The binder covers the exposed edge of a β-sheet on 4-hydroxybenzoyl-CoA thioesterase from Mycobacterium, together with a neighbouring hydrophobic patch and a polar loop. It is a 63-residue minibinder whose fourth strand pairs with that edge through backbone hydrogen bonds.

Target sequence: MHYEYAVSPDWLTTTSRPHPLRCALSVYPLVETKEARYGDMDVNGHLNHLALEALHEDARARINEQYVPGTYDPTNRALRLVTSQNVVHFLAEAFWPATIKVGIGIGGVGRSSVVVSSGLFLNDRCLSVCDMTLVLVGDMGPLAFPDYNRELMRKLLLRLR

Starting binder sequence: IEYPGYELLSVKEEIDKEGWRFVTYRYKNKKGKRLIIIILIDPEGKKWYYTVIIILFPEYLPN

This is the structural model for those sequences.
Amino acid sequence: MHYEYAVSPDWLTTTSRPHPLRCALSVYPLVETKEARYGDMDVNGHLNHLALEALHEDARARINEQYVPGTYDPTNRALRLVTSQNVVHFLAEAFWPATIKVGIGIGGVGRSSVVVSSGLFLNDRCLSVCDMTLVLVGDMGPLAFPDYNRELMRKLLLRLR
Amino acid sequence: IEYPGYELLSVKEEIDKEGWRFVTYRYKNKKGKRLIIIILIDPEGKKWYYTVIIILFPEYLPN
């Protein structure tokens, strides 16, 4: 295995039900608060799944910008942070108005790859969890993250408290 | 389930020993990228969950 996992590999989302501890806000080192928008309701009055995915995407963007710099430089197309896999579980519905807490962290750190992990919470109910696998790629294929970046990522690993 | 831009390849239904139903839809797009949707239904049929897996660059997946 080329990954340093938060607790174990089975904390990463899979094709089955997510690990129960992924559904606890306390395992996420970073927490942000977002207000749901009325316009994000579907025809059944629930927050639509695109709105939930957008919350996961925003969380990832904050981590990627801070901890994998230079991958959004339009003048350097030789170095890229590419998504190899995105897994999202939709576990519960929510209605507007909703104050959603977004748990953000790292599910695993590899040599050339990282799993950015997020969870969406309303009160004590987990609405959704997400793992996005990102690979640092140059012209010759995958590249190792610099040691400094890997150390910062390790500080954001999901953890038992 | 139809998903714009993706061709359905297969549908598989499984029931585990606790009665949970897994319905897995597998797709590909014109560029060969894969999409997997899994619907998980509890044994009483009252709750269901779904998982979306988008595989964009499988050659870069970690082992």
């Amino acid at each position: 295995m080329h990954y340093e996992y938060a607790v174990s590999p089975d904390w990463l989302t899979t094709t089955s039900r997510p690990h129960p501890l992924r559904c606890a806000l306390s395992v996420y080192p970073l927490v942000e608060t977002k207000e749901a928008r009325y316009g994000d309701m579907d025809v059944n009055g629930h927050l639509n799944h695109l709105a939930l995915e957008a919350l996961h995407e925003d969380a990832r963007a904050r981590i990627n910008e801070q901890y994998v710099p230079g991958t959004y430089d339009p003048t350097n197309r030789a170095l890229r942070l590419v998504t190899s896999q995105n897994v999202v579980h939709f576990l519960a519905e929510a209605f507007w108005p909703a104050t959603i807490k977004v748990g953000i962290g790292i599910g695993g750190v590899g040599r050339s790859s990282v799993v950015v992990s997020s969870g969406l919470f309303l009160n004590d109910r987990c609405l959704s969890v997400c793992d996005m696998t990102l690979v640092l790629v140059g012209d010759m294929g995958p590249l190792a993250f610099p040691d400094y970046n890997r150390e910062l990522m390790r500080k954001l690993l999901l953890r038992l408290r | 389930i139809e998903y714009p831009g993706y061709e359905l390849l297969s549908v598989k239904e499984e029931i585990d020993k606790e009665g949970w139903r897994f319905v897995t839809y597998r797709y590909k797009n014109k560029k060969g990228k894969r999409l997997i949707i899994i619907i998980l239904i509890d044994p009483e049929g009252k709750k269901w969950y779904y998982t979306v897996i988008i595989i964009l660059f499988p050659e870069y997946l970690p082992n």

All structures and outcomes here come from comparing computed models of the complex, not from measurement. Each candidate is made from the best design so far, the incumbent, and compared with it. Target residues are labelled as such, and all others belong to the binder.

## Candidate 1: I54R and F57N

In the starting design, I54 on the fourth strand makes a backbone hydrogen bond with target N86, and F57 in the following loop rests against target V82. With both edits, predicted binding is much stronger, and this candidate becomes the incumbent.

R54 keeps the backbone bond and adds a salt bridge to target E53. N57 still touches target V82 and now hydrogen-bonds to the backbone of target T83 and S84. These polar contacts may together secure the end of the paired strand, but neither edit can be credited alone.

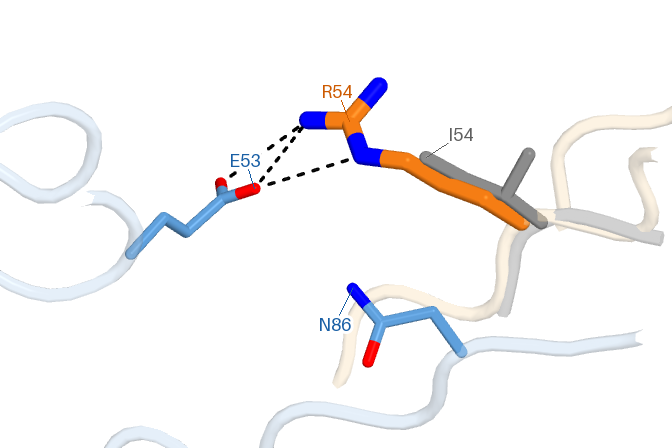
I54R beside target E53 and N86, with the old side chain gray, the new one orange and target residues blue. Throughout, dashed lines are the polar contacts of just the one model drawn; the text counts only contacts that most of the models share.

## Candidate 2: T51A and L56D

T51, on the fourth strand, touches and hydrogen-bonds to target H89, while loop residue L56 lies against target T83. Predicted binding is essentially unchanged, so the incumbent stays.

A51 retains the packing without the hydrogen bond, and D56 keeps only its backbone bond to target S84. The R54 salt bridge and a few other contacts disappear, perhaps offset by a new hydrogen bond from Y50 to target H49.

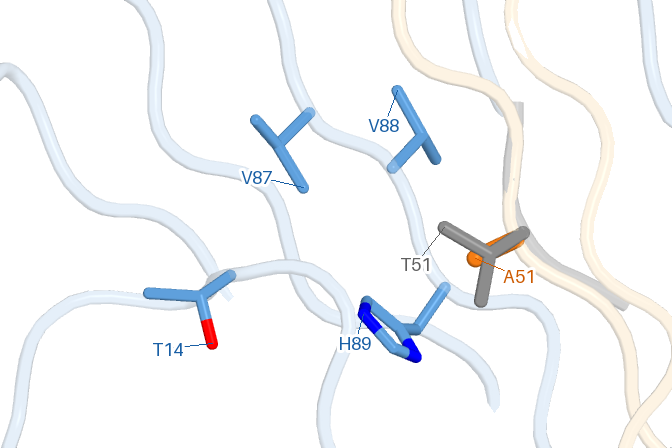
T51A with target T14, V87, V88 and H89.

## Candidate 3: F22Q and R54F

F22, on the second strand, only grazes target T15 and S16, whereas R54 pairs with target E53. The edits leave predicted binding about level and are not kept.

Q22 makes no steady contact, and F54 preserves the backbone bond but cannot form a salt bridge. That charge pair therefore appears dispensable here.

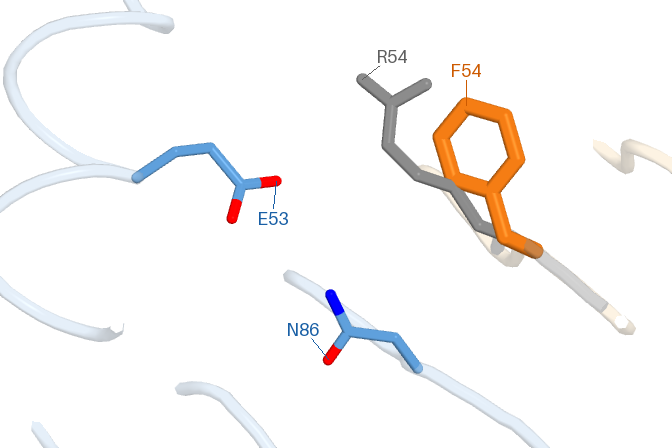
R54F with target E53 and N86.

## Candidate 4: W48V and L61A

W48, on the fourth strand, has no lasting target contact, and loop residue L61 leans on target S84 and Q85. Predicted binding is stronger, and both edits are carried forward.

V48 also stays clear of the target, while A61 just brushes target S84. The contacts do not explain the gain.

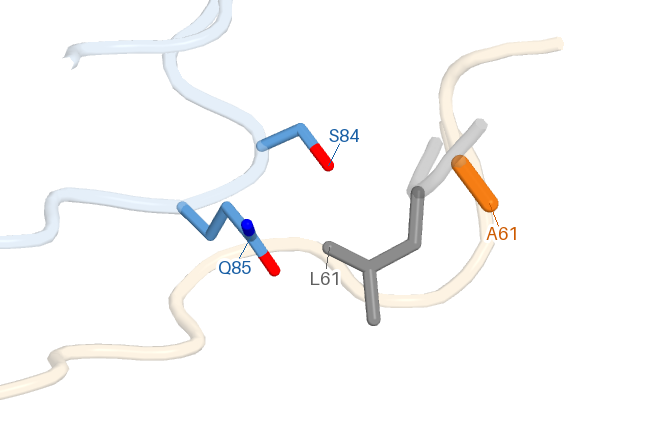
L61A with target S84 and Q85.

## Candidate 5: Y50E and R54Q

Y50, on the fourth strand, sits against target H49 and F90, and R54 supplies the salt bridge to target E53. This pair makes predicted binding much weaker and is set aside.

E50 holds on to target F90 but loses target H49, Q54 trades the salt bridge for another hydrogen bond to target N86, and the binder shifts position. A carboxylate is probably a poor substitute for a ring against these two aromatic side chains.

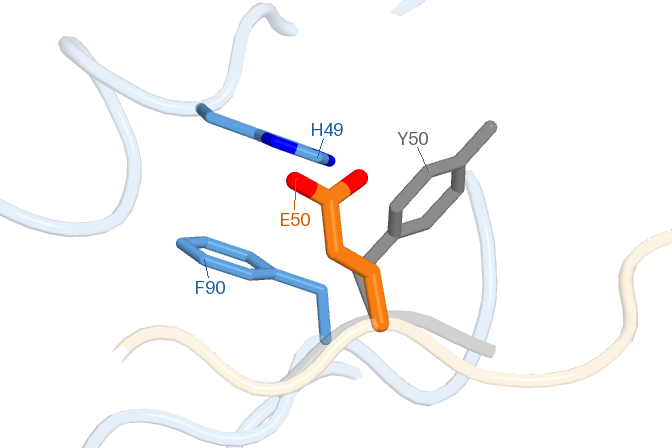
Y50E with target H49 and F90.

## Candidate 6: I55S and Y60F

I55, on the fourth strand, lightly touches target S84 and Q85. Loop residue Y60 covers the hydrophobic patch of target V82, V135, V137 and P142. Predicted binding is weaker, and the incumbent remains.

Both new residues keep the contacts of the old ones, although N57 loses its backbone bond to target S84. The cause is unclear: the missing tyrosine hydroxyl or serine's lower preference for strands could contribute.

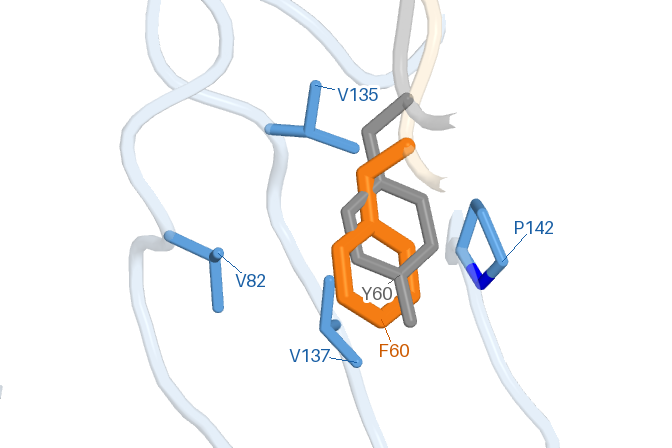
Y60F with target V82, V135, V137 and P142.

## Candidate 7: I53S and R54Q

I53 lies against target V87, next along the strand from the bridge between R54 and target E53. The result is weaker predicted binding, so neither edit is adopted.

S53 exchanges its packing for a hydrogen bond to target Q85, and Q54 keeps only the backbone bond. Since candidate 3 tolerates losing the salt bridge, the lost hydrophobic contact at position 53 is the likelier cause.

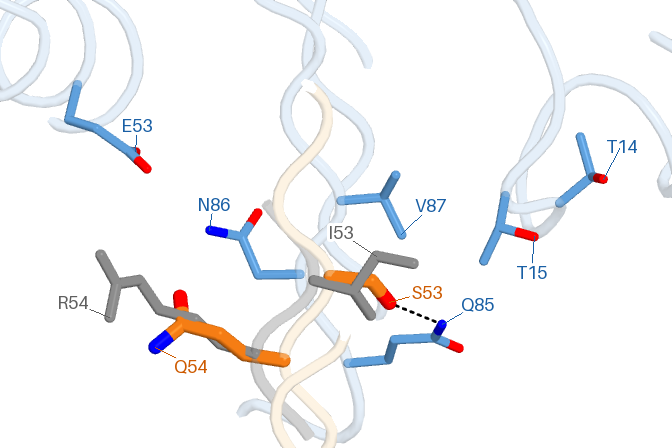
R54Q and I53S with nearby target residues, including E53, Q85, N86 and V87.

## Candidate 8: V52L and R54T

V52 pairs with the backbone of target V88 and touches target F90, while R54 reaches target E53. Predicted binding is weaker than the incumbent's, and the edits are dropped.

Both backbone bonds survive, but the packing and the salt bridge do not. Candidates 2 and 3 lose those same contacts without penalty, so the cost may instead lie in how leucine or threonine fits the paired strand.

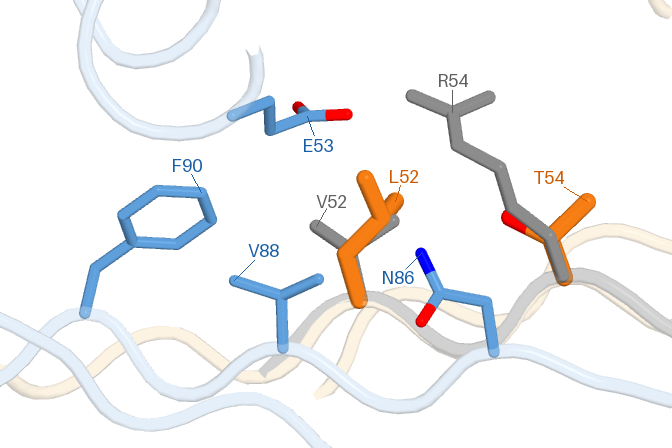
V52L and R54T with target E53, N86, V88 and F90.

## Candidate 9: T51K and N57H

T51 hydrogen-bonds to target H89, and N57 to the backbone of target T83 and S84. No clear change in predicted binding follows, and the incumbent stands.

The longer K51 reaches the backbone of target T14 and T15 and lies along target V87 and H89. Hydrogen bonds to target H89 and T83 are lost, so gains and losses may roughly cancel.

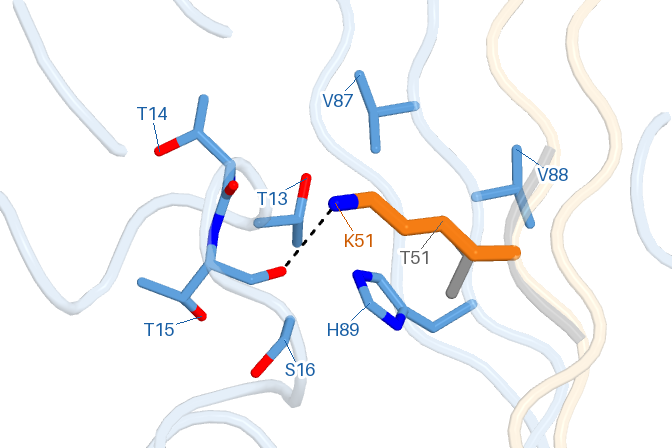
T51K with nearby target residues, including T14, T15, V87 and H89.

## Candidate 10: Y50S and I53S

Y50 contacts target H49 and F90, and I53 contacts target V87. With serine at both positions, predicted binding is weaker, and the candidate is discarded.

S50 retains only its backbone bond, and S53 scarcely reaches target N86 and V87. Backbone pairing apparently needs support from larger side chains along this edge.

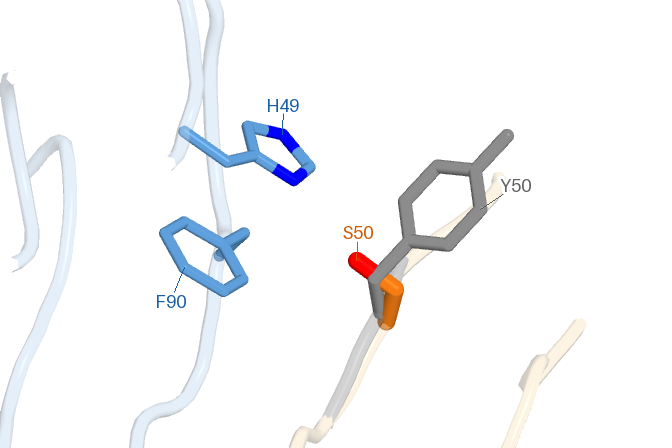
Y50S with target H49 and F90.

## Candidate 11: T51W and Y60H

T51 engages target H89, while Y60 spans the hydrophobic patch. Predicted binding is far weaker, leaving the incumbent in place.

W51 keeps its contacts with target H89 and adds target T15, S16 and R17. H60 touches the three valines but loses target P142. A smaller, more polar ring probably suits the patch less well, though crowding by the tryptophan cannot be excluded.

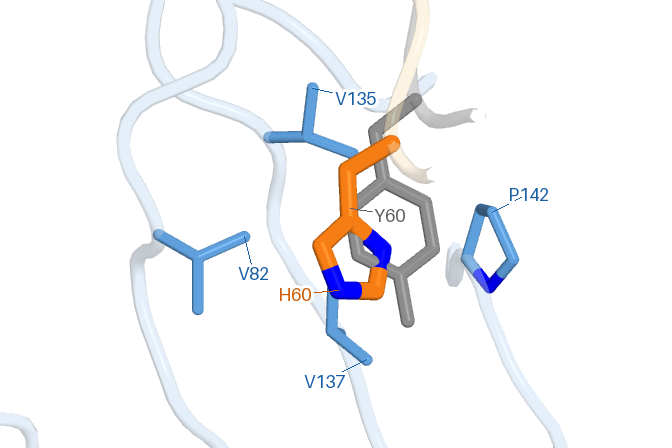
Y60H with target V82, V135, V137 and P142.

## Candidate 12: Y50I and R54Q

The edits replace Y50, which rests on target H49 and F90, and R54, the partner of target E53. Predicted binding holds steady, and the incumbent is retained.

I50 touches both target rings, while Q54 lacks the salt bridge. This sequence differs from candidate 5 only at position 50, which points to glutamate as the source of that large loss. A hydrophobic side chain seems sufficient there, even without a ring.

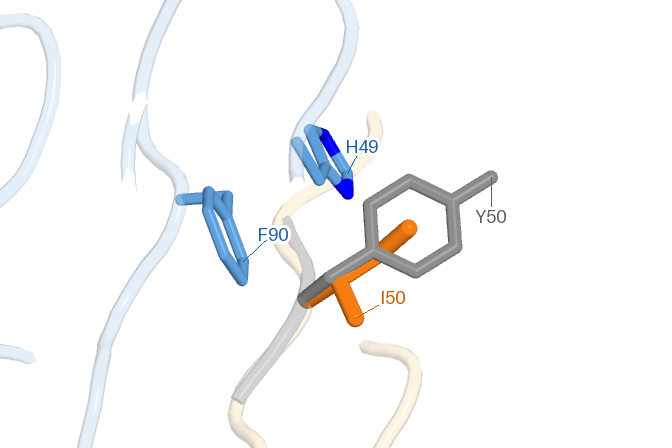
Y50I with target H49 and F90.

## Candidate 13: I55Q and Y60P

I55 skims target S84 and Q85, and Y60 combines its patch contacts with a backbone hydrogen bond to target S84. Much weaker predicted binding rules this pair out.

Q55 gains a hydrogen bond to the backbone of target S84, but P60 touches only target V135. Proline has neither tyrosine's reach nor a backbone NH, and uncovering the patch is the likely cost.

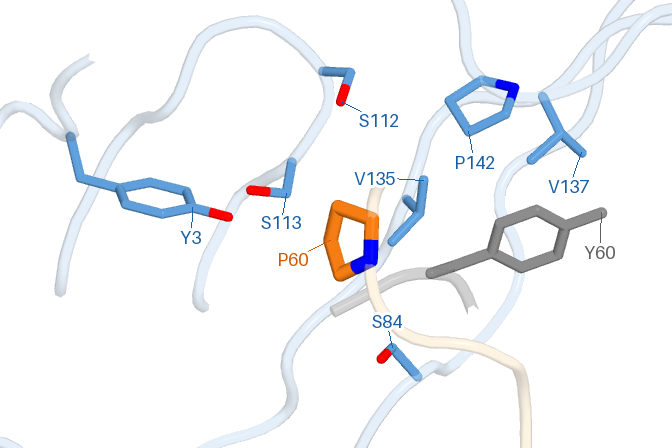
Y60P with nearby target residues, including S84, V135, V137 and P142.

## Candidate 14: F22V and L40D

F22 makes marginal contact with target T15, and L40, on the third strand, lies against target R17 in the polar loop. Predicted binding is stronger, making this the new incumbent.

D40 keeps the packing, forms a salt bridge with target R17 and hydrogen-bonds to target S16. D16 also pairs with that arginine, which V22 only grazes. Charge complementarity plausibly drives the gain, though the smaller valine may help make room.

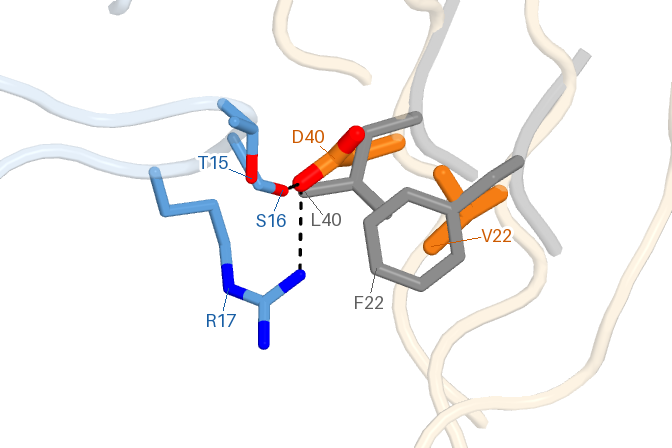
L40D and F22V with target T15, S16 and R17.

## Candidate 15: W20F and K33Q

W20, on the second strand, presses against target R17, while K33 on the third has no stable target contact. Predicted binding is comparable, and the edits are not taken up.

F20 still meets the arginine, although D40 and Y49 stop packing against it, and Q33 remains away from the interface. A smaller aromatic ring seems adequate at position 20.

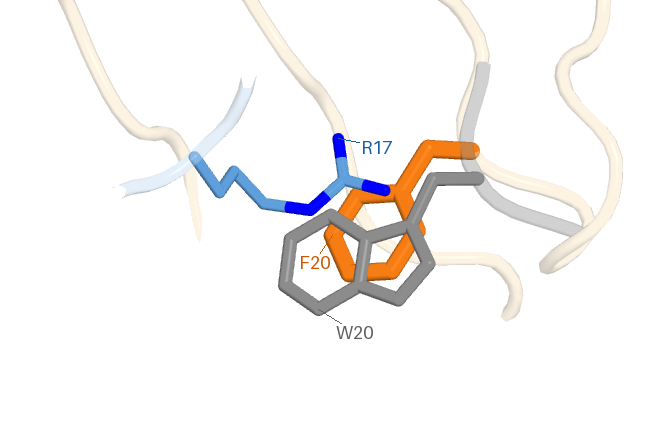
W20F with target R17.

## Candidate 16: Y49S and L56I

Y49, on the fourth strand, touches target R17 and L91, and L56 touches target T83. Here predicted binding is weaker, so the incumbent stays.

I56 reproduces leucine's contacts, whereas S49 hardly reaches target F90 and L91 and misses the arginine. Removal of the tyrosine ring is the more probable cause.

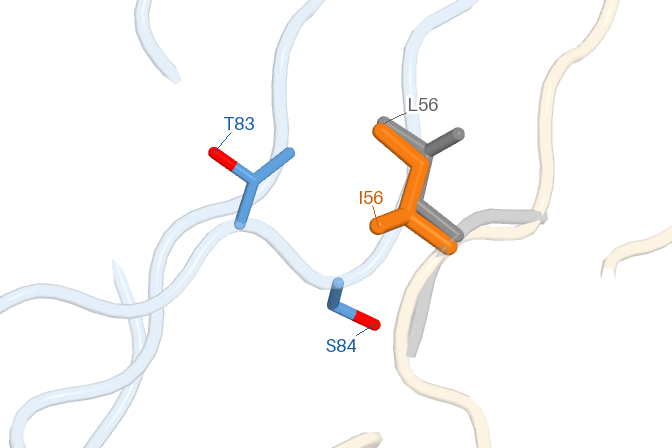
L56I with target T83 and S84.

## Candidate 17: Y49R and Y60L

Y49 spans target R17 and L91, and Y60 covers all four patch residues. The pair gives weaker predicted binding and is not retained.

R49 keeps only target L91, L60 loses target V137, and I38 and D40 lose packing against the polar loop. A positive charge near target R17 and thinner coverage of the patch could both contribute.

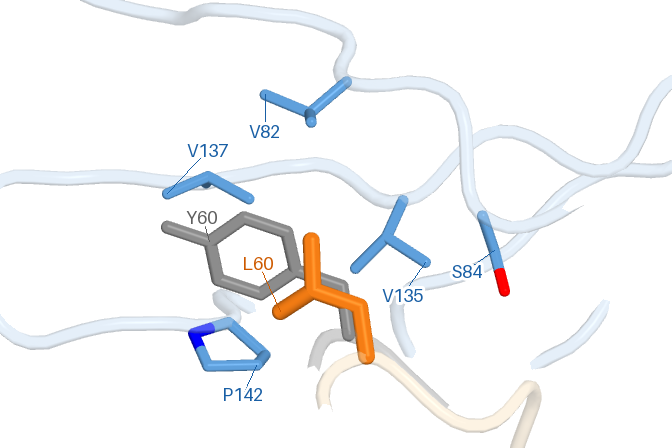
Y60L with target V82, S84, V135, V137 and P142.

## Candidate 18: E18A and Y50F

Loop residue E18 forms a salt bridge with target R17, and Y50 meets target H49 and F90. Predicted binding is about the same, and the incumbent is kept.

F50 preserves both contacts, suggesting that the hydroxyl is unnecessary. A18 gives up the salt bridge, perhaps cheaply because D16 and D40 already pair with the arginine.

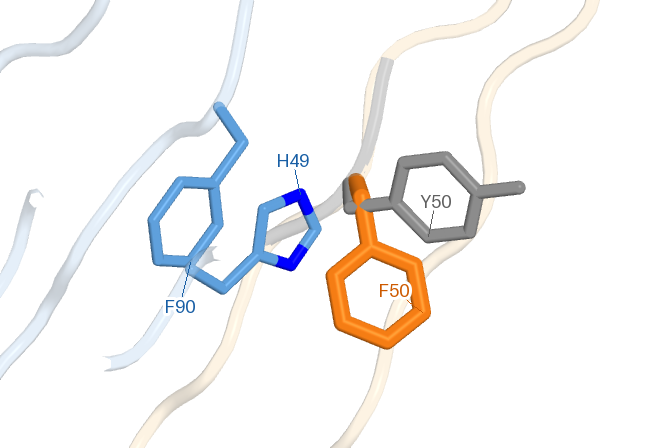
Y50F with target H49 and F90.

## The resulting design and the target's preferences

The best design overall is candidate 14, which carries F22V, L40D, W48V, I54R, F57N and L61A. Its interface is modelled with confidence, and its predicted binding is much stronger than that of the start.

Final binder sequence: IEYPGYELLSVKEEIDKEGWRVVTYRYKNKKGKRLIIIIDIDPEGKKVYYTVIRILNPEYAPN

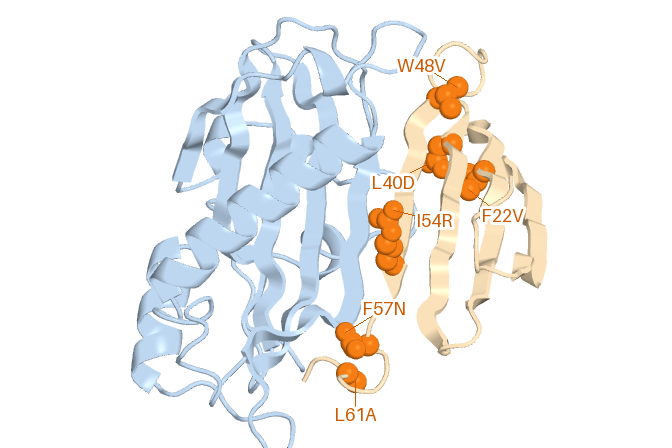
The whole final complex, with the target pale blue, the binder pale orange and side chains that differ from the start as orange spheres.

The predictions favor a binder whose backbone pairs with target S84, N86, V88 and F90, supported by hydrophobic side chains. Because edits come in pairs, most preferences at single positions are inferences. They point to tyrosine at 49, an aromatic residue or isoleucine at 50, valine at 52 and isoleucine at 53. Tyrosine is also preferred at 60, over target V82, V135, V137 and P142, as every candidate replacing it has weaker predicted binding.

Around target R17, the models favor acidic residues, notably D40, with an aromatic ring at 20. R54 and N57 improve predicted binding as a pair, yet each can be replaced in some combinations, and position 51 accepts alanine or lysine. The changes to avoid are serine at 49, 50 or 53, glutamate at 50, positive charge near target R17, and histidine or proline at 60.